Interviewer: The target is a Cyanovirin-N domain-containing protein from Fusarium: MRFAITLLPFILPALATDHKACDCQINNGKGWKYDWQLTFNVCVDNYQQTAEYDNGAGRCIANPHVRLDGDRFYDNCKELAQKGWYPVVNGAIDTTQPKIYARQGGSGCYN

The starting antibody Fv, numbered sequentially along its heavy (HC) and light (LC) chains, is: VH: QITLKESGPTLVKPTQTLTLTCTFSGFSLSTNNVYVSWIRQPPGKALEWLASISGSDQKYYNPSLKSRLTVTKDTSKNQVVLTMTNMDPVDTATYYCARLYYYYFDYWGQGTLVTVSS VL: DIQMTQSPSSLSTSVGDRVTITCRASQDISDDLAWYQQKPGKAPKLLIYDATSLQSGVASRFSGSGSGTDFTFTISSLQPEDVATYFCQQDLGPSYTFGQGTKLEIK

Co-folded model of the target and the binder:
């Protein structure tokens, strides 16, 4: 029996719930895996003033008084994975580098 | 060592504006996920959150009091200032400033009792 | 606003006894709950965050449990220095709210 525990049900049904932290995940045909640079790009570009990327956790962490909408975060990861995101160099998004693409983007969220 | 201290008047008359200053040390508002907050406690009653401010000037106010509250900062002096207008005797309370680190008030000032009476 | 209701309002018990205080949220707040201790004439002190996590420097006799709407704070063996009022606080936001407090006394 070659059934891996698939991660698909965990990733695909992103829920519209408020969370303290979220990350982006990608799937290039070999299963879902966390991608820190996609997470960083989404966090910095889409959550300016409401969240910050935490290097220790590797996640986009909501500021105090705020929470992250899981469905919106999922959509942001999905959209950017398909449009392409930039490498992170010296703690900043480097738009002088070639874009990175993935076949699918998704997310996980946590409390 | 992280410390916070409240300063300002201890007696105000009804209708006057209260201005309180929080002076802190041992941390910077430029640190990620750090706010300074104001919380009050009427004698024998529950704590009531009033306002929070970050180093990036993000501000949150208790909705029931928002029209009366202003929070500002002076980063160069490590100070946060609360202004509360139209004081009434029901506003008599101990006023605290506290550090909001991520989601919790982990360091508190000793508080200052503000009495509102004629 | 999310209302936080504590029970009991006050409690008088003996040194060495187990103390249990409950807190109920008016909606699901997951694990977004903290417990504070306030001794007479002093500022509150954070004891427990994320419902169950013990703050650094806090004695191990203090603990928290629960999730969702029902939360419990426990002192496993009451000590004389534990005379205080205890508060829960929800941090789901955007408006932070506190329980009305439980005054703990020694018989």
């Amino acid at each position: 029996m070659r059934f891996a525990i698939t991660l698909l049900p965990f990733i695909l049904p992103a829920l519209a719930t408020d969370h303290k932290a979220c990350d982006c995940q990608i799937n290039n045909g070999k299963g879902w895996k966390y991608d820190w640079q996609l997470t960083f790009n989404v966090c910095v570009d889409n959550y300016q003033q409401t969240a910050e990327y935490d290097n220790g956790a590797g996640r986009c962490i909501a500021n105090p008084h705020v929470r992250l909408d899981g469905d919106r975060f999922y959509d942001n990861c999905k959209e950017l994975a398909q449009k392409g995101w930039y490498p992170v160099v010296n703690g900043a998004i480097d738009t002088t580098q070639p874009k990175i693409y993935a076949r699918q983007g998704g997310s996980g969220c946590y409390n | 060592q992280i410390t916070l201290k409240e300063s300002g008047p201890t007696l105000v008359k009804p209708t006057q504006t209260l201005t309180l200053t929080c002076t802190f040390s041992g941390f910077s508002l430029s640190t990620n996920n750090v706010y300074v907050s104001w919380i009050r406690q009427p004698p024998g009653k529950a704590l009531e959150w009033l306002a929070s401010i970050s180093g990036s000037d993000q501000k949150y106010y208790n909705p029931s009091l928002k029209s009366r509250l202003t929070v500002t900062k002076d980063t160069s002096k490590n100070q946060v200032v609360l202004t509360m207008t139209n004081m009434d005797p029901v506003d008599t309370a101990t006023y605290y400033c506290a550090r909001l680190y991520y989601y919790y008030f982990d360091y508190w000032g000793q508080g200052t009792l503000v009495t509102v009476s004629s | 606003d999310i209302q936080m209701t504590q029970s009991p309002s006050s409690l008088s018990t003996s040194v060495g006894d187990r103390v249990t205080i409950t807190c109920r949220a008016s909606q699901d707040i997951s694990d977004d709950l903290a417990w504070y201790q306030q001794k007479p004439g002093k500022a509150p002190k954070l004891l427990i965050y994320d419902a169950t996590s013990l703050q650094s420097g806090v004695a191990s006799r203090f603990s928290g449990s629960g999730s969702g709407t029902d939360f419990t704070f426990t002192i496993s063996s009451l000590q004389p220095e534990d005379v205080a009022t205890y508060f829960c606080q929800q941090d789901l936001g955007p408006s932070y709210t506190f329980g009305q407090g439980t005054k703990l006394e020694i018989k």

Designer: All structures here are modeled, so every effect on binding is a prediction, not a measurement.

Interviewer: What does the first swap, HC Y103T, do?

Designer: It is computed to be unfavorable. This CDR-H3 tyrosine rests against target K20, P64 and R67 and hydrogen-bonds to the A62 backbone. Threonine is probably too short to span them, though the variant cannot be placed reliably. The starting design remains the parent, the best so far.

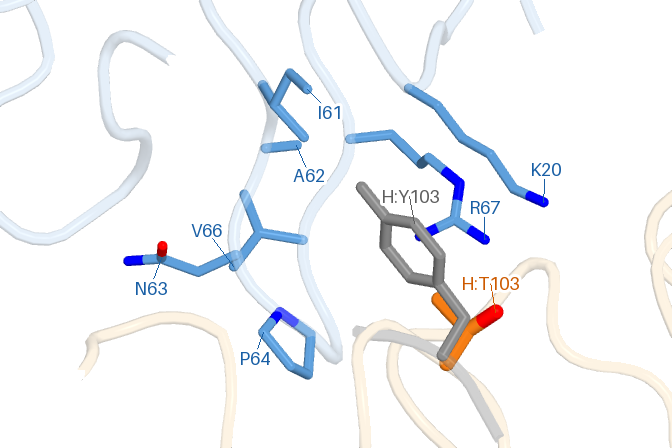
HC Y103T on the parent's pose near target K20, A62, P64 and R67, with the old side chain gray, the new one orange and target residues blue. Dashes in these pictures mark polar contacts in a single prediction; only those that persist from model to model count as bonds in the text.

Interviewer: And LC Y96V?

Designer: It comes out behind in the prediction. The CDR-L3 tyrosine lies against target H65 and hydrogen-bonds to its backbone. The variant's pose is uncertain, but valine has neither the ring nor the hydroxyl for that job.

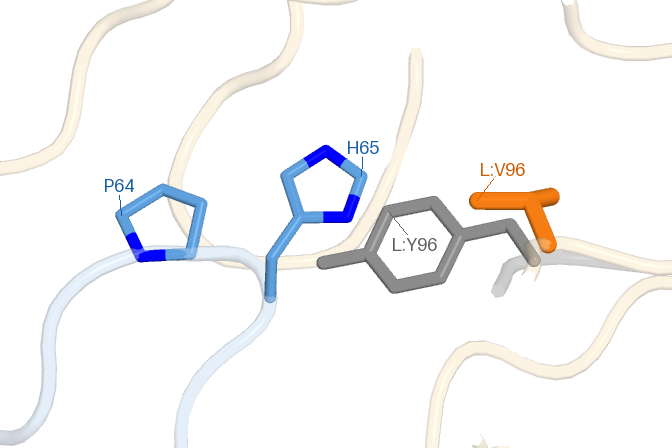
LC Y96V on the parent's pose, beside target P64 and H65.

Interviewer: What about HC N33I, in CDR-H1?

Designer: That is computed to be unfavorable. Asparagine only grazes target E52 and the stretch from I61 to P64. With no dependable pose for isoleucine, the contacts leave the loss unexplained.

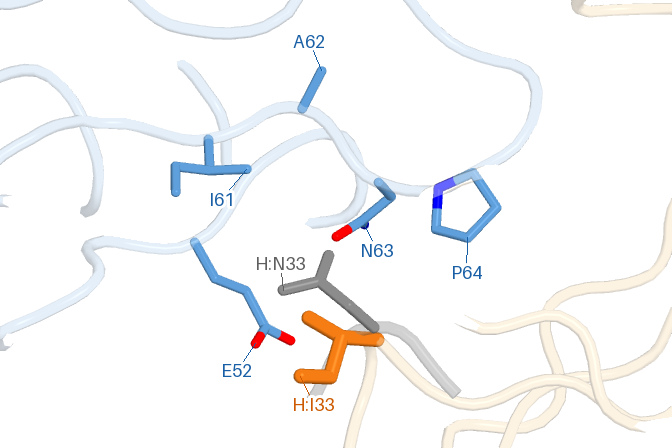
HC N33I on the parent's pose, near target E52 and I61 through P64.

Interviewer: And HC N33H?

Designer: It comes out ahead in the prediction and becomes the parent. Histidine settles against target E52 and I61 and hydrogen-bonds to D54, although HC N32 loses its packing with E52. The ring seems to make real contact with strands that asparagine only skims.

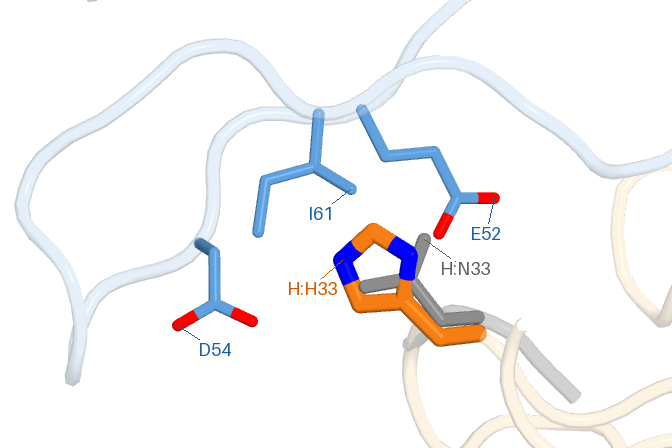
HC N33H in the variant's pose, with target E52, D54 and I61.

Interviewer: How does HC Y35M fare in the same loop?

Designer: It is computed to be favorable and is carried forward. Methionine keeps the tyrosine's contact with target P64 but gives up its hydrogen bond to N63. Meanwhile HC H33 gains packing against N63, and HC T31 hydrogen-bonds to target E52. A slimmer, flexible side chain may let the loop fit more closely.

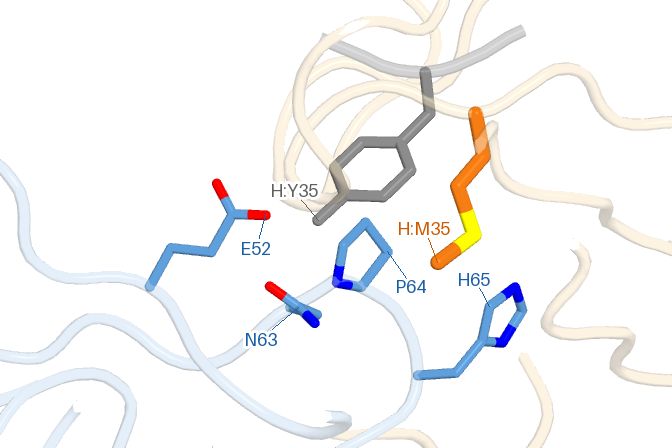
HC Y35M with target E52, N63, P64 and H65.

Interviewer: What does HC Y103T do on this parent?

Designer: It falls far behind in the prediction, with no trustworthy pose. The CDR-H1 swaps apparently cannot make up for the tyrosine's contacts with target K20, A62, P64 and R67.

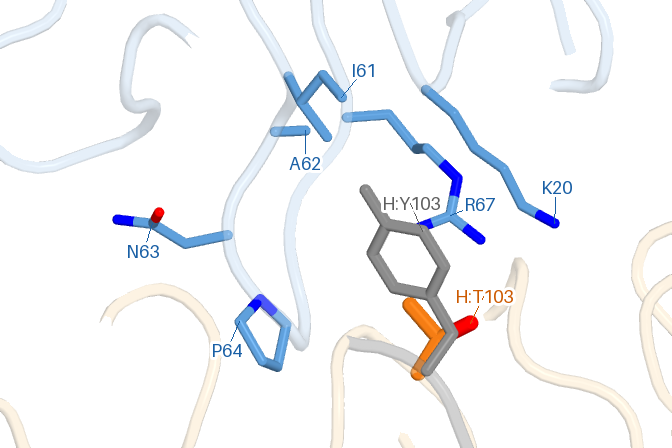
HC Y103T on the parent's pose, near target K20, A62, P64 and R67.

Interviewer: And HC H33I?

Designer: It is computed to be strongly unfavorable. In this parent, histidine touches target E52, I61 and N63 and hydrogen-bonds to the I61 backbone. Isoleucine hardly reaches the surface, and the bond from HC T31 to E52 goes too, although HC Q58 gains contact with target Q49. Hydrophobic bulk alone seems insufficient here.

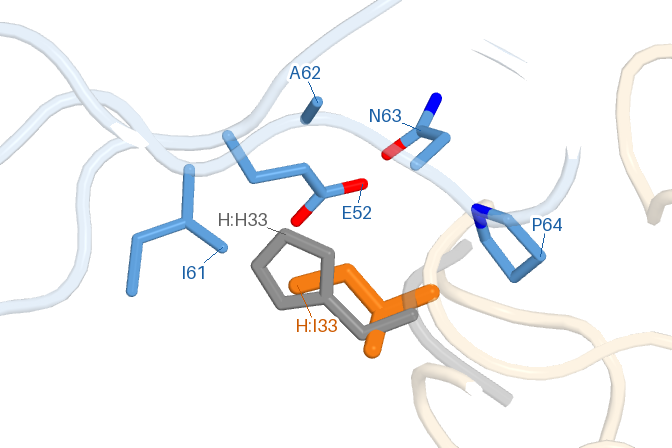
HC H33I with target E52, I61, N63 and P64.

Interviewer: How about HC H33F?

Designer: The prediction is about level, so histidine stays. Phenylalanine covers target E52, I61 and A62. Hydrogen bonds to target E52, D54 and I61 disappear, while HC N32, M35 and Q58 gain packing. Set beside isoleucine, this suggests that a flat ring is what matters.

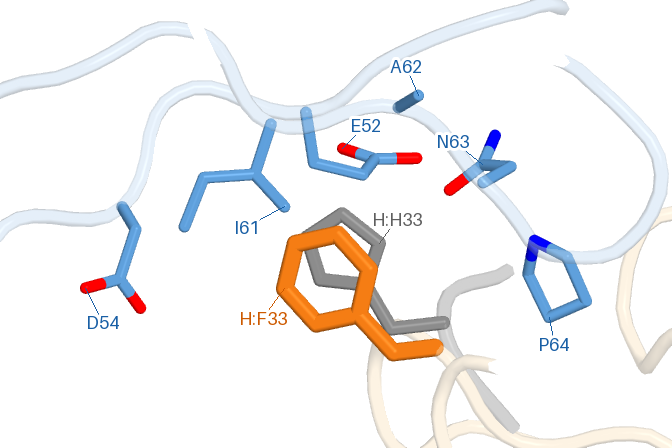
HC H33F with target E52, D54, I61 and A62.

Interviewer: What happens with LC L92E, in CDR-L3?

Designer: It comes out far behind in the prediction. Leucine only brushes target R67, and the variant has no reliable pose, so the contacts offer little explanation. A charge may be poorly suited to the nearby nonpolar target residues A14, L15 and A16.

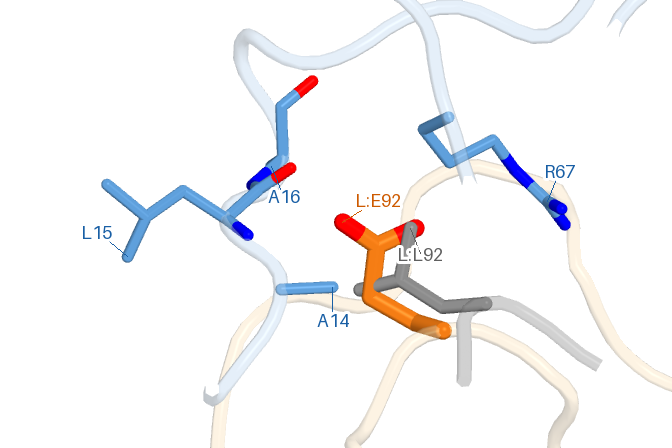
LC L92E on the parent's pose, near target A14, L15, A16 and R67.

Interviewer: And HC Y103W?

Designer: It is computed to be roughly neutral and is not kept. Tryptophan meets target K20 and I61, giving up the tyrosine's contacts with A62, P64 and R67. New packing of HC N32 against target E52 and LC L92 against target L15 may offset that.

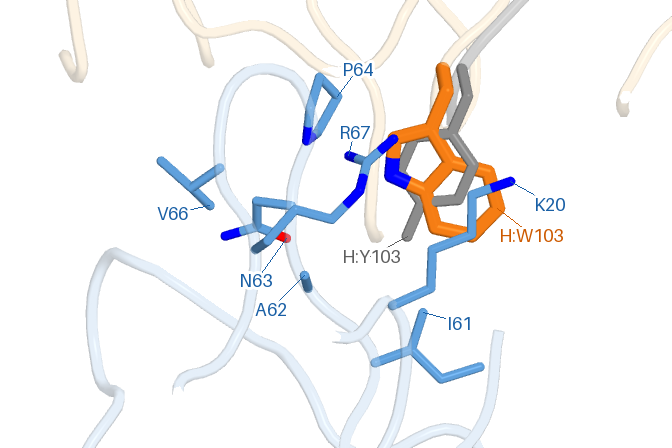
HC Y103W with target K20, I61, A62, P64 and R67.

Interviewer: How does the round with LC Y96Q go?

Designer: The swap is computed to be strongly unfavorable. Glutamine still touches target H65 but loses the hydrogen bond to its backbone. Together with valine, this points to a need for tyrosine's rigid ring and the hydroxyl it positions.

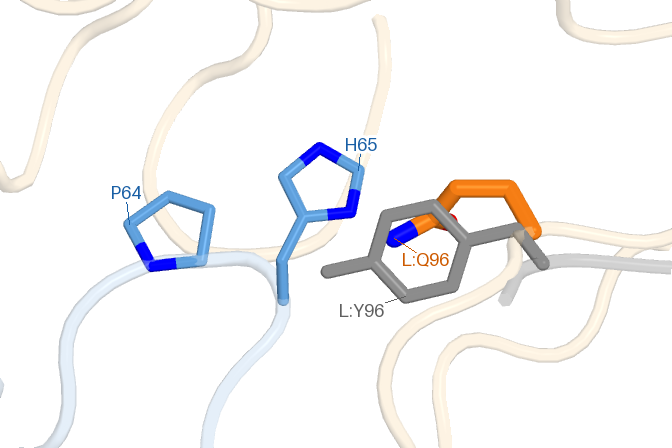
LC Y96Q with target P64 and H65.

Interviewer: What about LC D91T?

Designer: It comes out ahead in the prediction and joins the parent. This CDR-L3 aspartate forms salt bridges with target K20 and R67, and threonine retains only the backbone hydrogen bond to R67. However, LC D31 picks up a bridge to K20. HC N32 and M35 gain packing against target E52 and H65, respectively, while HC T31 and N32 lose hydrogen bonds to E52. With other aspartates nearby, this charge may be dispensable.

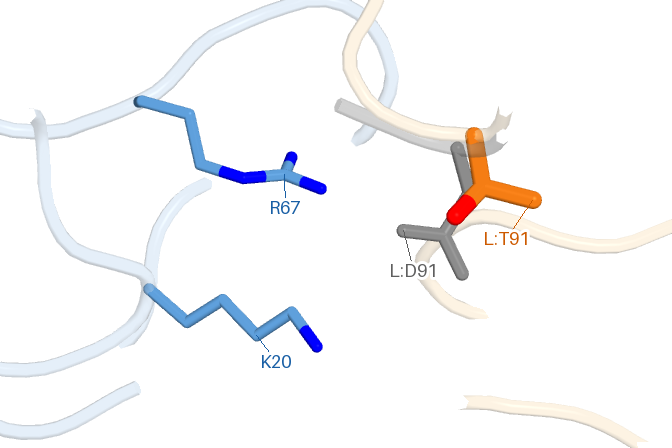
LC D91T with target K20 and R67.

Interviewer: And HC L100V, in CDR-H3?

Designer: The prediction puts it far behind. Leucine touches both target P64 and H65, whereas valine reaches only P64, and HC Y103 loses its packing with target A62. Leucine's extra length probably fills the space against this target loop.

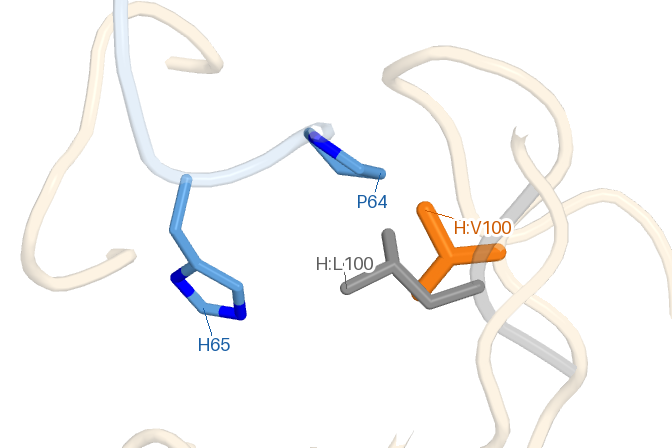
HC L100V with target P64 and H65.

Interviewer: What does LC G93N do?

Designer: It is computed to be strongly unfavorable. This CDR-L3 glycine makes only glancing contact with target A14 and H65, and the variant cannot be placed with confidence. The loop may need glycine's small size or backbone freedom, but the contacts do not settle it.

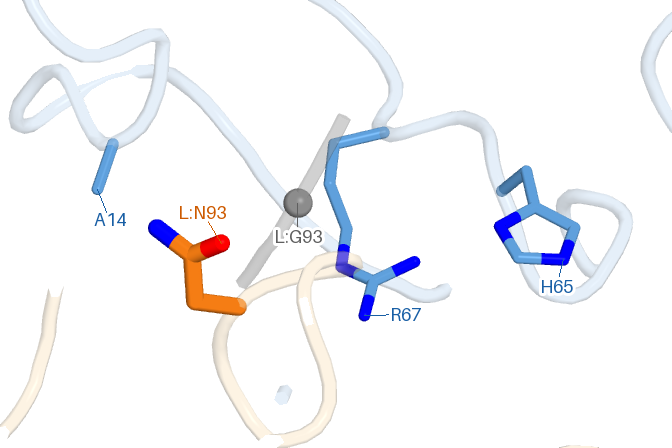
LC G93N on the parent's pose, near target A14, H65 and R67.

Interviewer: And LC S30V, in CDR-L1?

Designer: It comes out about even in the prediction, so serine stays. Serine skims target A16 and N111. Valine sits against A16, and LC L92 gains contact with target R67, but this extra packing brings no clear computed benefit.

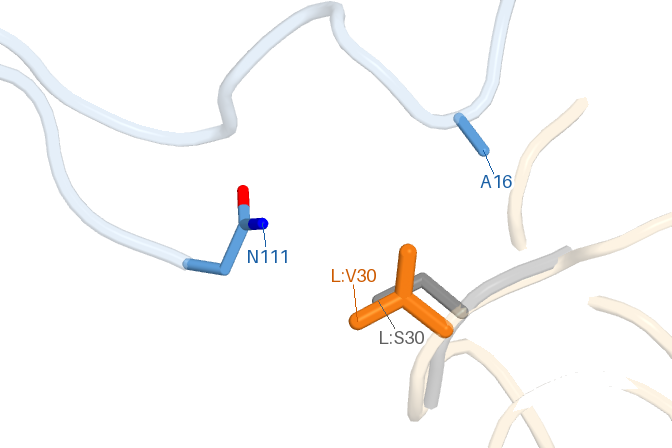
LC S30V with target A16 and N111.

Interviewer: How does HC Y102R compare?

Designer: It comes out behind in the prediction. Arginine turns this CDR-H3 tyrosine's hydrogen bond with target D54 into a salt bridge and still touches I61. Yet HC H33 loses its packing against target E52 and I61 and its bond to the I61 backbone. That disturbance may outweigh both the bridge and new hydrogen bonds elsewhere to target E52 and Q49.

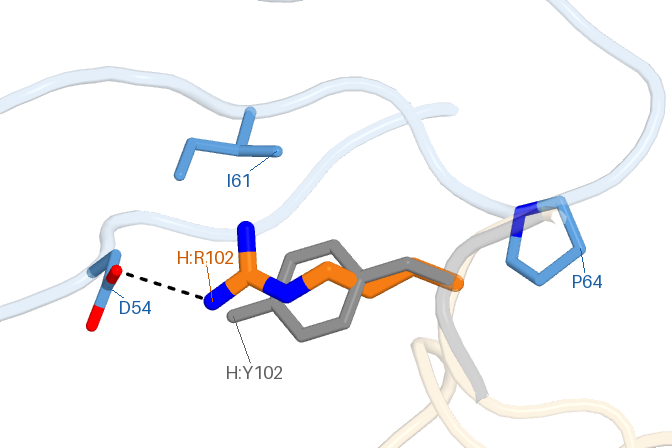
HC Y102R with target D54, I61 and P64.

Interviewer: What about HC Y103W on the current parent?

Designer: Again the computed result is essentially unchanged, and tyrosine stays. Tryptophan keeps packing with target K20, A62 and R67, trades P64 for I61, and hydrogen-bonds to the backbone of N63 instead of A62. Either large aromatic seems able to cover this patch.

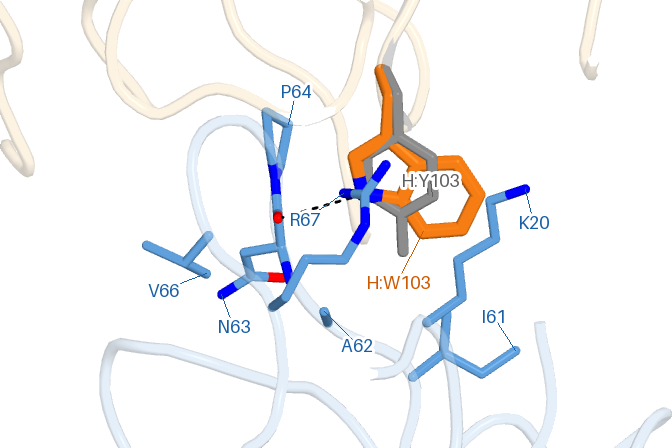
HC Y103W with target K20, I61, A62, N63 and R67.

Interviewer: And LC D32N?

Designer: It is computed to be unfavorable. The CDR-L1 aspartate forms salt bridges with target K20 and R67, while asparagine only touches and hydrogen-bonds to K20. Their shapes are similar, so the missing charge is the likely cause.

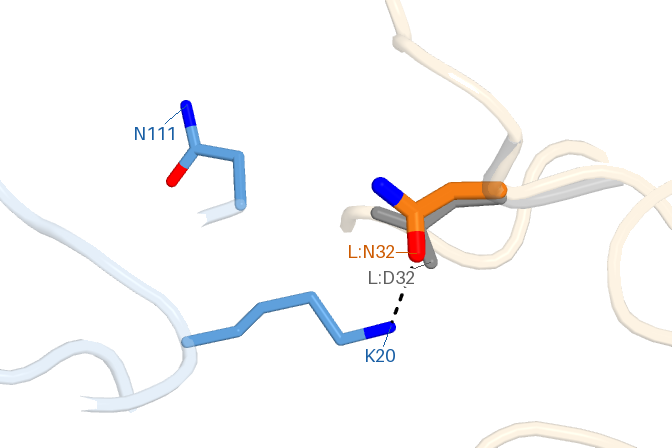
LC D32N in the variant's pose, with target K20 and N111.

Interviewer: Which design ranks highest overall?

Designer: The one carrying HC N33H, HC Y35M and LC D91T, which comes out far ahead of the start in the prediction and has a confidently modeled interface: VH: QITLKESGPTLVKPTQTLTLTCTFSGFSLSTNHVMVSWIRQPPGKALEWLASISGSDQKYYNPSLKSRLTVTKDTSKNQVVLTMTNMDPVDTATYYCARLYYYYFDYWGQGTLVTVSS VL: DIQMTQSPSSLSTSVGDRVTITCRASQDISDDLAWYQQKPGKAPKLLIYDATSLQSGVASRFSGSGSGTDFTFTISSLQPEDVATYFCQQTLGPSYTFGQGTKLEIK

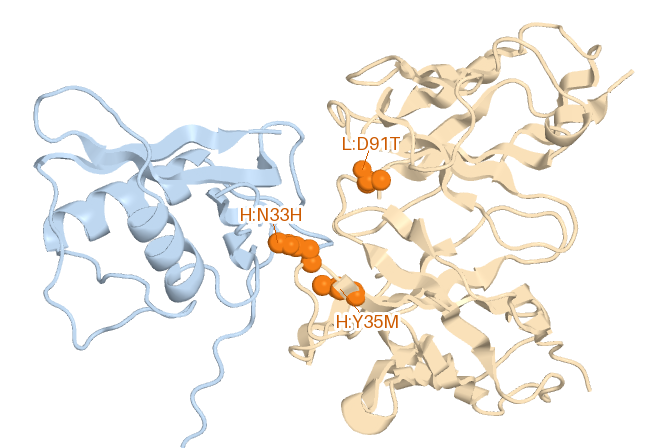
The whole final complex, with the target pale blue, the binder pale orange and side chains that differ from the start as orange spheres.

Interviewer: So what does this target want from a binder?

Designer: The predictions favor close packing around target P64 and H65, with methionine at HC 35, leucine at HC 100 and a tyrosine at LC 96 that reaches the H65 backbone. Over the strand residues E52, D54 and I61, they favor a flat ring at HC 33, histidine or phenylalanine, and tyrosine over arginine at HC 102. Target K20 and R67 are best met by a large aromatic at HC 103 and aspartate at LC 32. LC D31 and D50 also pair with K20, while LC 91 does better as neutral threonine.

The predictions argue against shortening HC 100, HC 103 or LC 96, putting isoleucine at HC 33 or glutamate at LC 92, and replacing LC G93 with asparagine. They also caution against judging a swap by its salt bridges alone, since the neighboring contacts can shift with it.